Reading the interface between a minibinder and a MazF family toxin

The target is a MazF family protein from Bacillota, the toxin component of a toxin-antitoxin system. Its binding site spans several strands, one face of a helix and the nearby loops, and the binder is a 91-residue helical miniprotein. Every structure and binding effect described here is computed, and however believable they look, none has been measured.

Target sequence: MEVKRLYEMVDEDQKEGALGEKAYWKDLWKCYIEEKSMDYAALSVKEAIPRLVSEQNLRERRHAGSCGELGVDIRVGDICYIDFGEAYIAEIGYQHFGLIITIFHNKAFVVPMSGNHAAYLQAYSKENPKGKRHLMRLGKIKGMNKESVLFINDAKWINTARIIDVKAHLRRDSELFCEIKDRVKNCLD

Starting binder sequence: GEEEKEAARQAALQFAQLLIADIKEAIAEYGPDQDAKFIEDMEKLIAQISALEDEARNMTGGQEESNKIQIKLLMIMLDKDTVLPETPRDL

In the starting model, the binder's first helix lies against target F104 and H105. Its third helix meets both the target's strands, at T102, F104, F109 and W157, and the target's helix, at K181, K185 and L188. The binder's tail loop reaches target R75 and R172. Each step makes one change, chosen by a script, to the working design, meaning the best-ranked binder so far.

What does M77L do? This methionine sits in the binder's third helix and rests against target T102, F104 and W157.

Prediction: The variant is a better predicted binder, and M77L joins the working design. Leucine touches the same residues, so the contacts alone do not explain the gain. It may fit the space beside the two aromatic rings more neatly, with less flexibility to give up on binding.

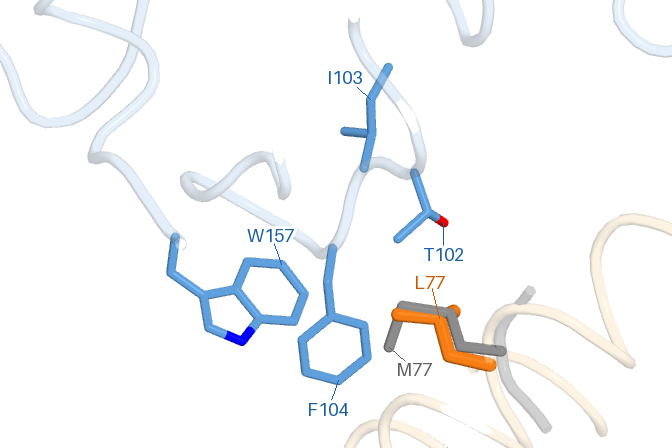
M77L beside target T102, I103, F104 and W157, with the old side chain in gray, the new one in orange and target residues in blue. Here and below, any dashes link polar atoms that lie close in one sampled model; the description keeps to bonds found in a majority of the models.

How does M75K fare? Binder M75, also in the third helix, lies against K185 and L188 on the target's helix.

Prediction: Predicted affinity decreases sharply, and M75 stays. The model cannot place this variant reliably, so there are no new contacts to read. Lysine is long and flexible like methionine, but its positive tip is probably unwelcome between a target lysine and a greasy leucine.

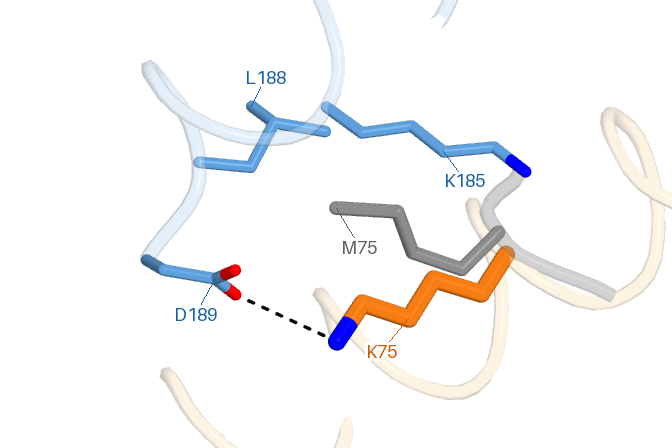
M75K with target K185, L188 and D189.

What happens with L18D? In the working design, this leucine in the first helix touches target F104 and H105.

Prediction: The variant is far less likely to bind, by the model, and is set aside. Aspartate still reaches both residues, but a contact need not be favorable. Pressing a carboxylate against a phenylalanine ring probably strips water from the charge while giving up hydrophobic packing.

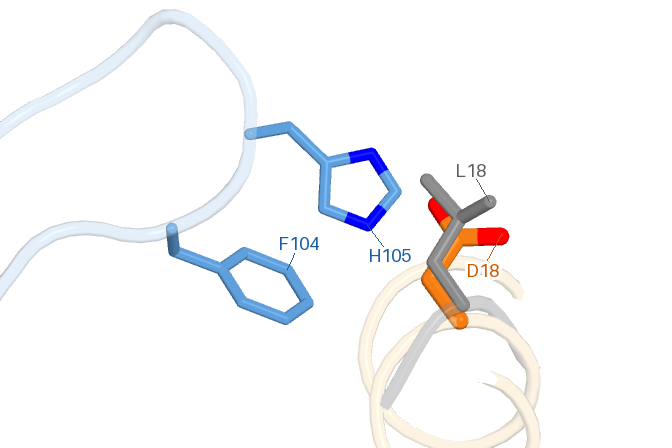
L18D with target F104 and H105.

And L18V? Here the same leucine, next to target F104 and H105, becomes a smaller hydrophobic residue.

Prediction: This change is predicted to weaken binding greatly, so L18 remains. Valine keeps both neighbors, which leaves the size of the loss unexplained by contacts. It is shorter and branches right beside the backbone, so it may cover F104 less well and sit less comfortably in a helix.

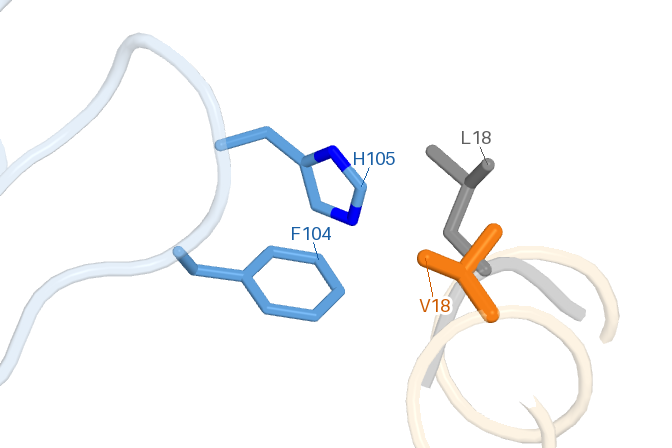
L18V beside target F104 and H105.

What comes of M75D? A short acidic side chain replaces the third-helix methionine that leans on target K185 and L188.

Prediction: The result is far inferior by the score and is dropped. No dependable bound structure emerges. Aspartate could in principle pair with target K185, but that possibility seems not to make up for losing the nonpolar surface against L188.

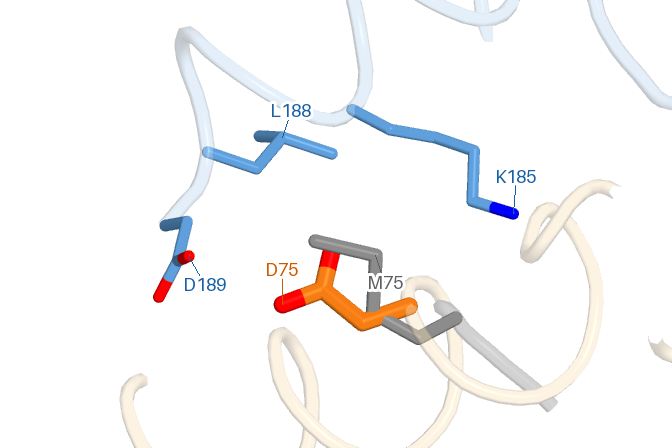
M75D laid onto the earlier design's pose, with target K185, L188 and D189.

How does the model respond to L77G? Binder L77 occupies the space next to target T102, F104 and W157, and glycine has no side chain.

Prediction: It is a much poorer predicted binder, and L77 is kept. The model finds no convincing way to seat it. Glycine probably leaves a gap against the aromatic rings, and its flexible backbone may also loosen the third helix.

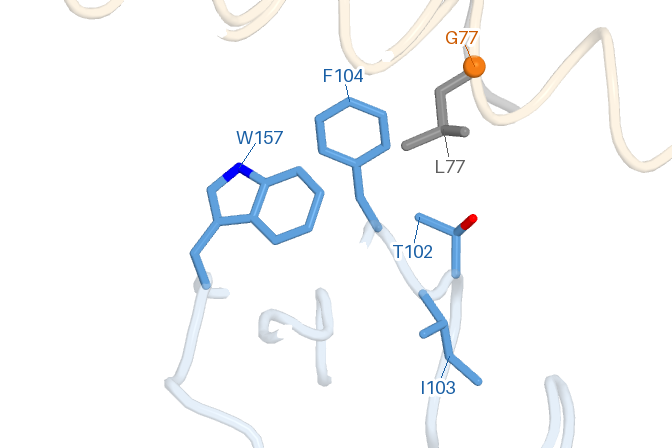
L77G overlaid on the earlier design's pose, with target T102, I103, F104 and W157.

What is the effect of E86L? This glutamate in the binder's tail loop touches target R172 and D173, forming a salt bridge with the first while lying near the negative charge of the second.

Prediction: Predicted affinity increases, and the working design now carries E86L along with M77L. Leucine rests against both R172 and D173. Elsewhere, the backbone of binder D81 gains a hydrogen bond to target R172, binder R89 gains one to the backbone of target I74, and binder D90 settles against R172. Relief from the repulsion with D173, together with a better-seated tail, plausibly outweighs the lost salt bridge.

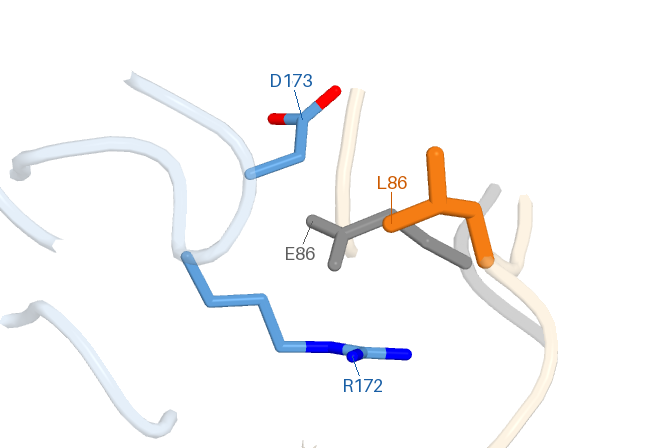
E86L with target R172 and D173.

Where does R89K rank? Binder R89, in the tail, forms a salt bridge with target D73 and a hydrogen bond to the backbone of I74. It also lies against target R75, close to that like charge, and hydrogen bonds to it through its own backbone.

Prediction: Predicted affinity is about the same, and the working design keeps arginine. Lysine retains only the backbone hydrogen bond to R75. Arginine's other interactions may add little overall, perhaps because its attractions are offset by the repulsion from R75.

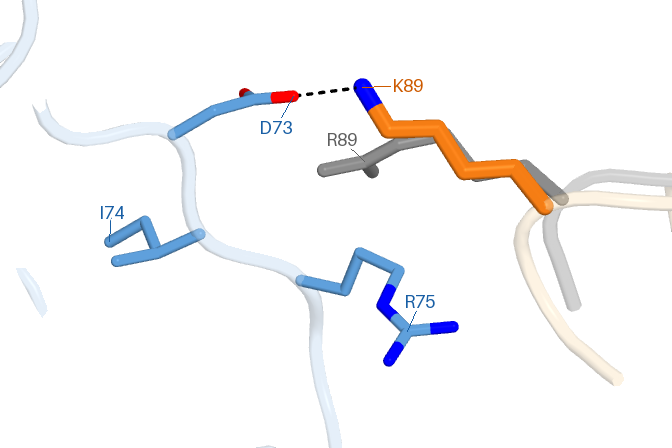
R89K with target D73, I74 and R75.

What about L77F? The third-helix leucine touching target T102, F104 and W157 becomes an aromatic residue.

Prediction: By the model, the variant is far less likely to bind, and leucine stays. Its position on the target is uncertain. Aromatic rings can pack well together, but the space beside F104 and W157 is probably too tight, or the wrong shape, for another rigid ring.

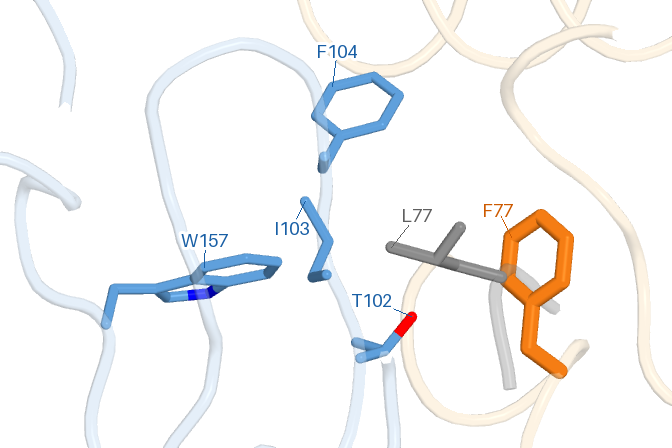
L77F laid onto the earlier design's pose, with target T102, I103, F104 and W157.

How does T82W turn out? This threonine, near the end of the binder's third helix, makes a hydrogen bond to target K181.

Prediction: The change is predicted to weaken binding severely and is not kept. There is no trustworthy complex to inspect. Tryptophan lacks threonine's hydroxyl and is much bulkier, so a lost hydrogen bond, crowding or both could be responsible.

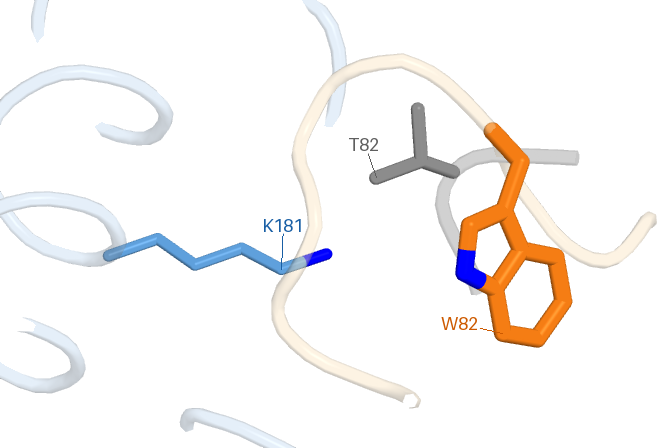
T82W overlaid on the earlier design's pose, with target K181.

What does R89Y bring? Tyrosine takes the place of the tail arginine that engages target D73, I74 and R75.

Prediction: This variant is far inferior by the score, so R89 remains. The model does not settle on a bound arrangement. Since lysine is tolerated with fewer contacts, the trouble may be the missing positive charge or the stiff, broad ring, more than any particular bond arginine makes.

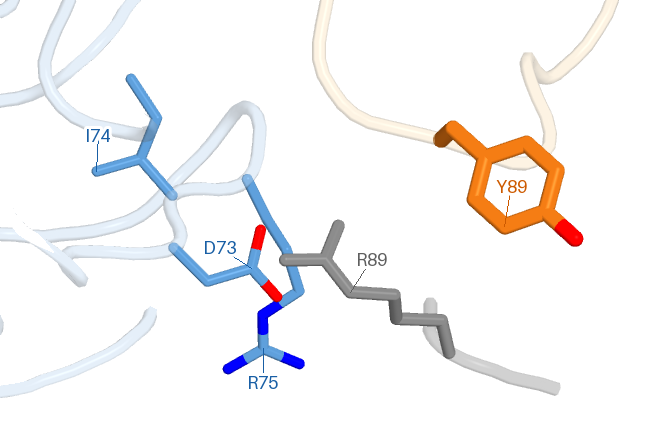
R89Y laid onto the earlier design's pose, with target D73, I74 and R75.

How does L77T compare? A small, partly polar side chain replaces the leucine against target T102, F104 and W157.

Prediction: Predicted affinity decreases, though less steeply than with glycine or phenylalanine, and L77 stays. Threonine touches T102 but loses both aromatic residues. Binder I71 also loses contact with target L188, and binder D90 no longer rests against target R172. Threonine seems too short and polar for this space, and the effect appears to spread along the interface.

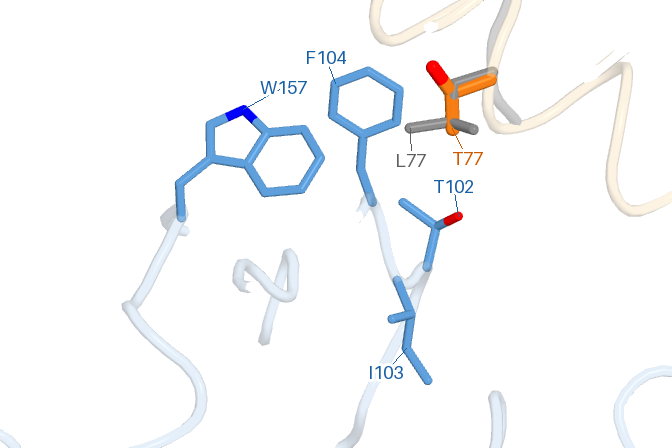
L77T with target T102, I103, F104 and W157.

What follows from R89F? The arginine that pairs with target D73 and contacts I74 and R75 becomes a wholly nonpolar ring.

Prediction: The variant is a far poorer predicted binder and is discarded. Its placement is too uncertain to assign contacts. Phenylalanine and tyrosine fare alike, which suggests that tyrosine's hydroxyl is not the issue and that this position prefers a flexible, positive side chain.

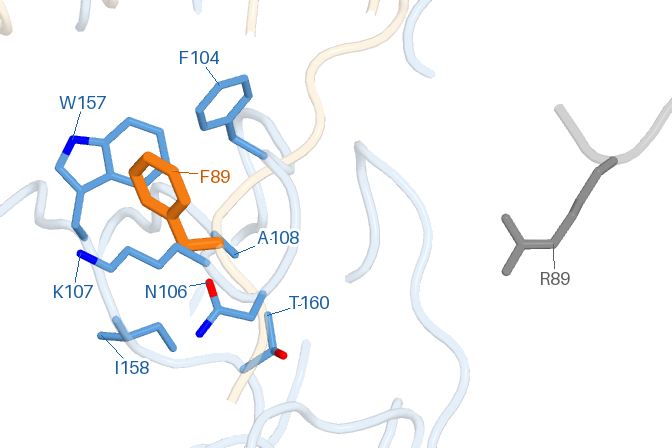
R89F overlaid on the earlier design's pose, with target residues including F104, N106, K107 and W157.

Where does M75E land? Glutamate, close to methionine in length, replaces the third-helix residue lying against target K185 and L188.

Prediction: Binding is predicted to weaken greatly, and methionine is retained. No reliable complex results. Lysine, aspartate and glutamate all rank far lower here, so the likely problem is trading hydrophobic contact for a charge of either sign.

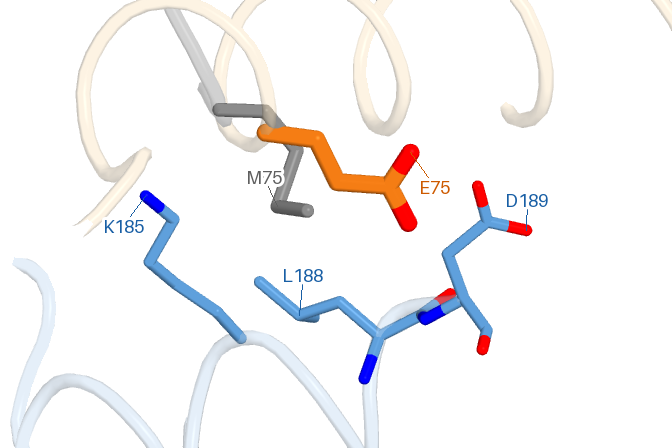
M75E laid onto the earlier design's pose, with target K185, L188 and D189.

What does the model make of L18M? In the current working design, this first-helix leucine touches only target F104, and methionine is a longer, unbranched hydrophobic residue.

Prediction: Predicted affinity decreases steeply, so leucine stays. The model gives no clear bound structure, and contacts cannot explain the result. Taken with aspartate and valine, it suggests that leucine's particular shape matters, either against F104 or in holding the binder's own helices together.

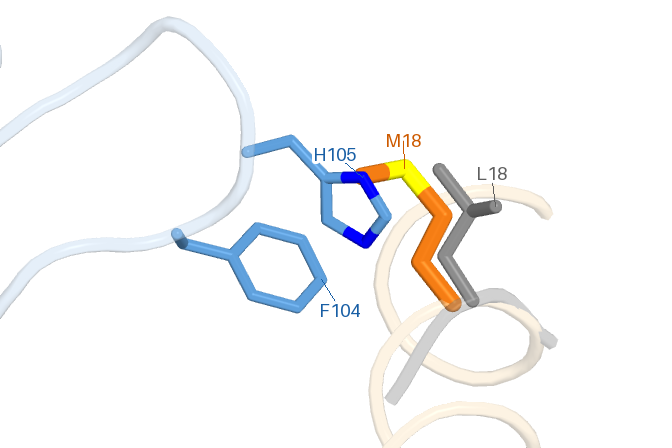
L18M overlaid on the earlier design's pose, with target F104 and H105.

How does L78K perform? Binder L78, in the third helix, nestles among target T102, K181 and K185, and its backbone forms a hydrogen bond to K181.

Prediction: The variant is much less likely to bind, by the model, and is not carried forward. Where it would sit is unresolved. A positive charge placed between two target lysines probably repels them, and leucine's compact packing would be lost as well.

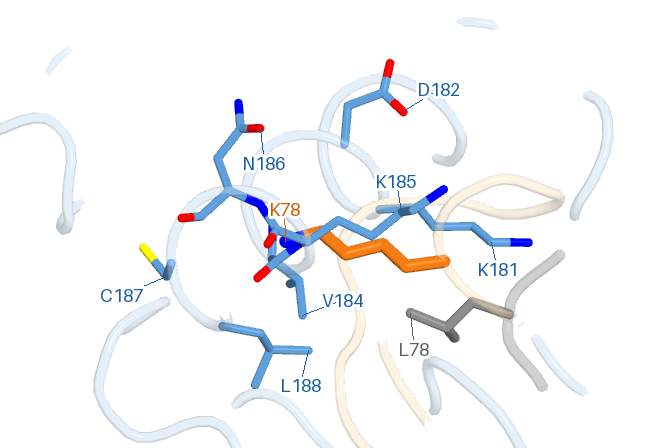
L78K laid onto the earlier design's pose, with target residues including K181, V184, K185 and L188.

And what of L78E? The same leucine, in contact with target T102, K181 and K185, is exchanged for a negative side chain.

Prediction: It is far inferior by the score, and L78 remains. Again the model offers no dependable placement. With both charges disfavored, leucine is probably using the hydrocarbon stems of the target's lysines as a hydrophobic surface. A neighboring lysine does not always call for an acid.

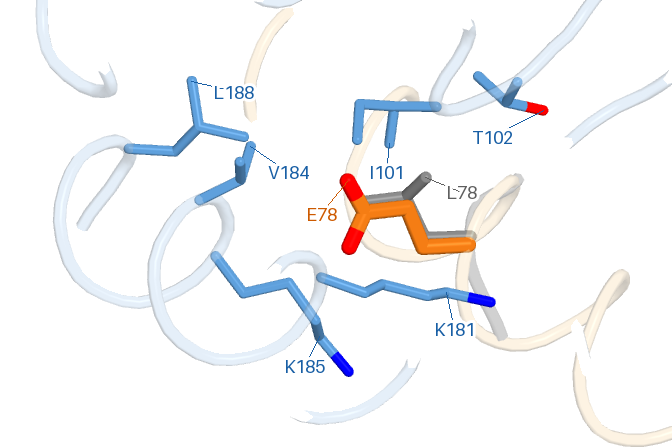
L78E overlaid on the earlier design's pose, with target I101, T102, K181, V184, K185 and L188.

The top-ranked design in the series carries M77L and E86L. It is a far better predicted binder than the start, and the model is confident about its interface.

Final binder sequence: GEEEKEAARQAALQFAQLLIADIKEAIAEYGPDQDAKFIEDMEKLIAQISALEDEARNMTGGQEESNKIQIKLLMILLDKDTVLPLTPRDL

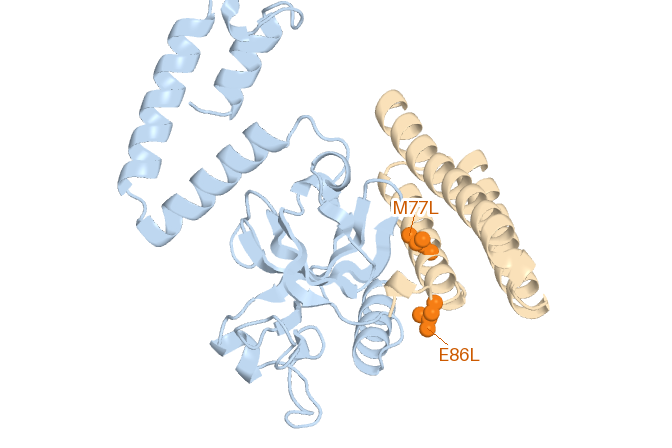
The whole final complex, with the target in pale blue, the binder in pale orange and the side chains changed by M77L and E86L as orange spheres.

For this target, the predictions favor a hydrophobic center with closely fitted side chains. Leucine is the best residue tried at binder position 77, against target T102, F104 and W157. Methionine and threonine rank lower there, and glycine and phenylalanine far lower. Position 18 also favors leucine, beside target F104, where even valine and methionine are poor substitutes. Binder M75 and L78 are best left nonpolar despite the target lysines next to them, since charges of both signs are strongly disfavored. Binder F15, L19, I71 and L74 complete the modelled hydrophobic surface, and D22, D79 and D81 add polar contacts, though no step tests them.

Toward the tail, the predictions favor a small hydrogen-bonding threonine over tryptophan at binder position 82, leucine over glutamate at 86 beside target R172 and D173, and a flexible, positive arginine or lysine at 89. They argue against charges at 18, 75 and 78, undersized side chains at 77, and aromatic rings at 77, 82 and 89.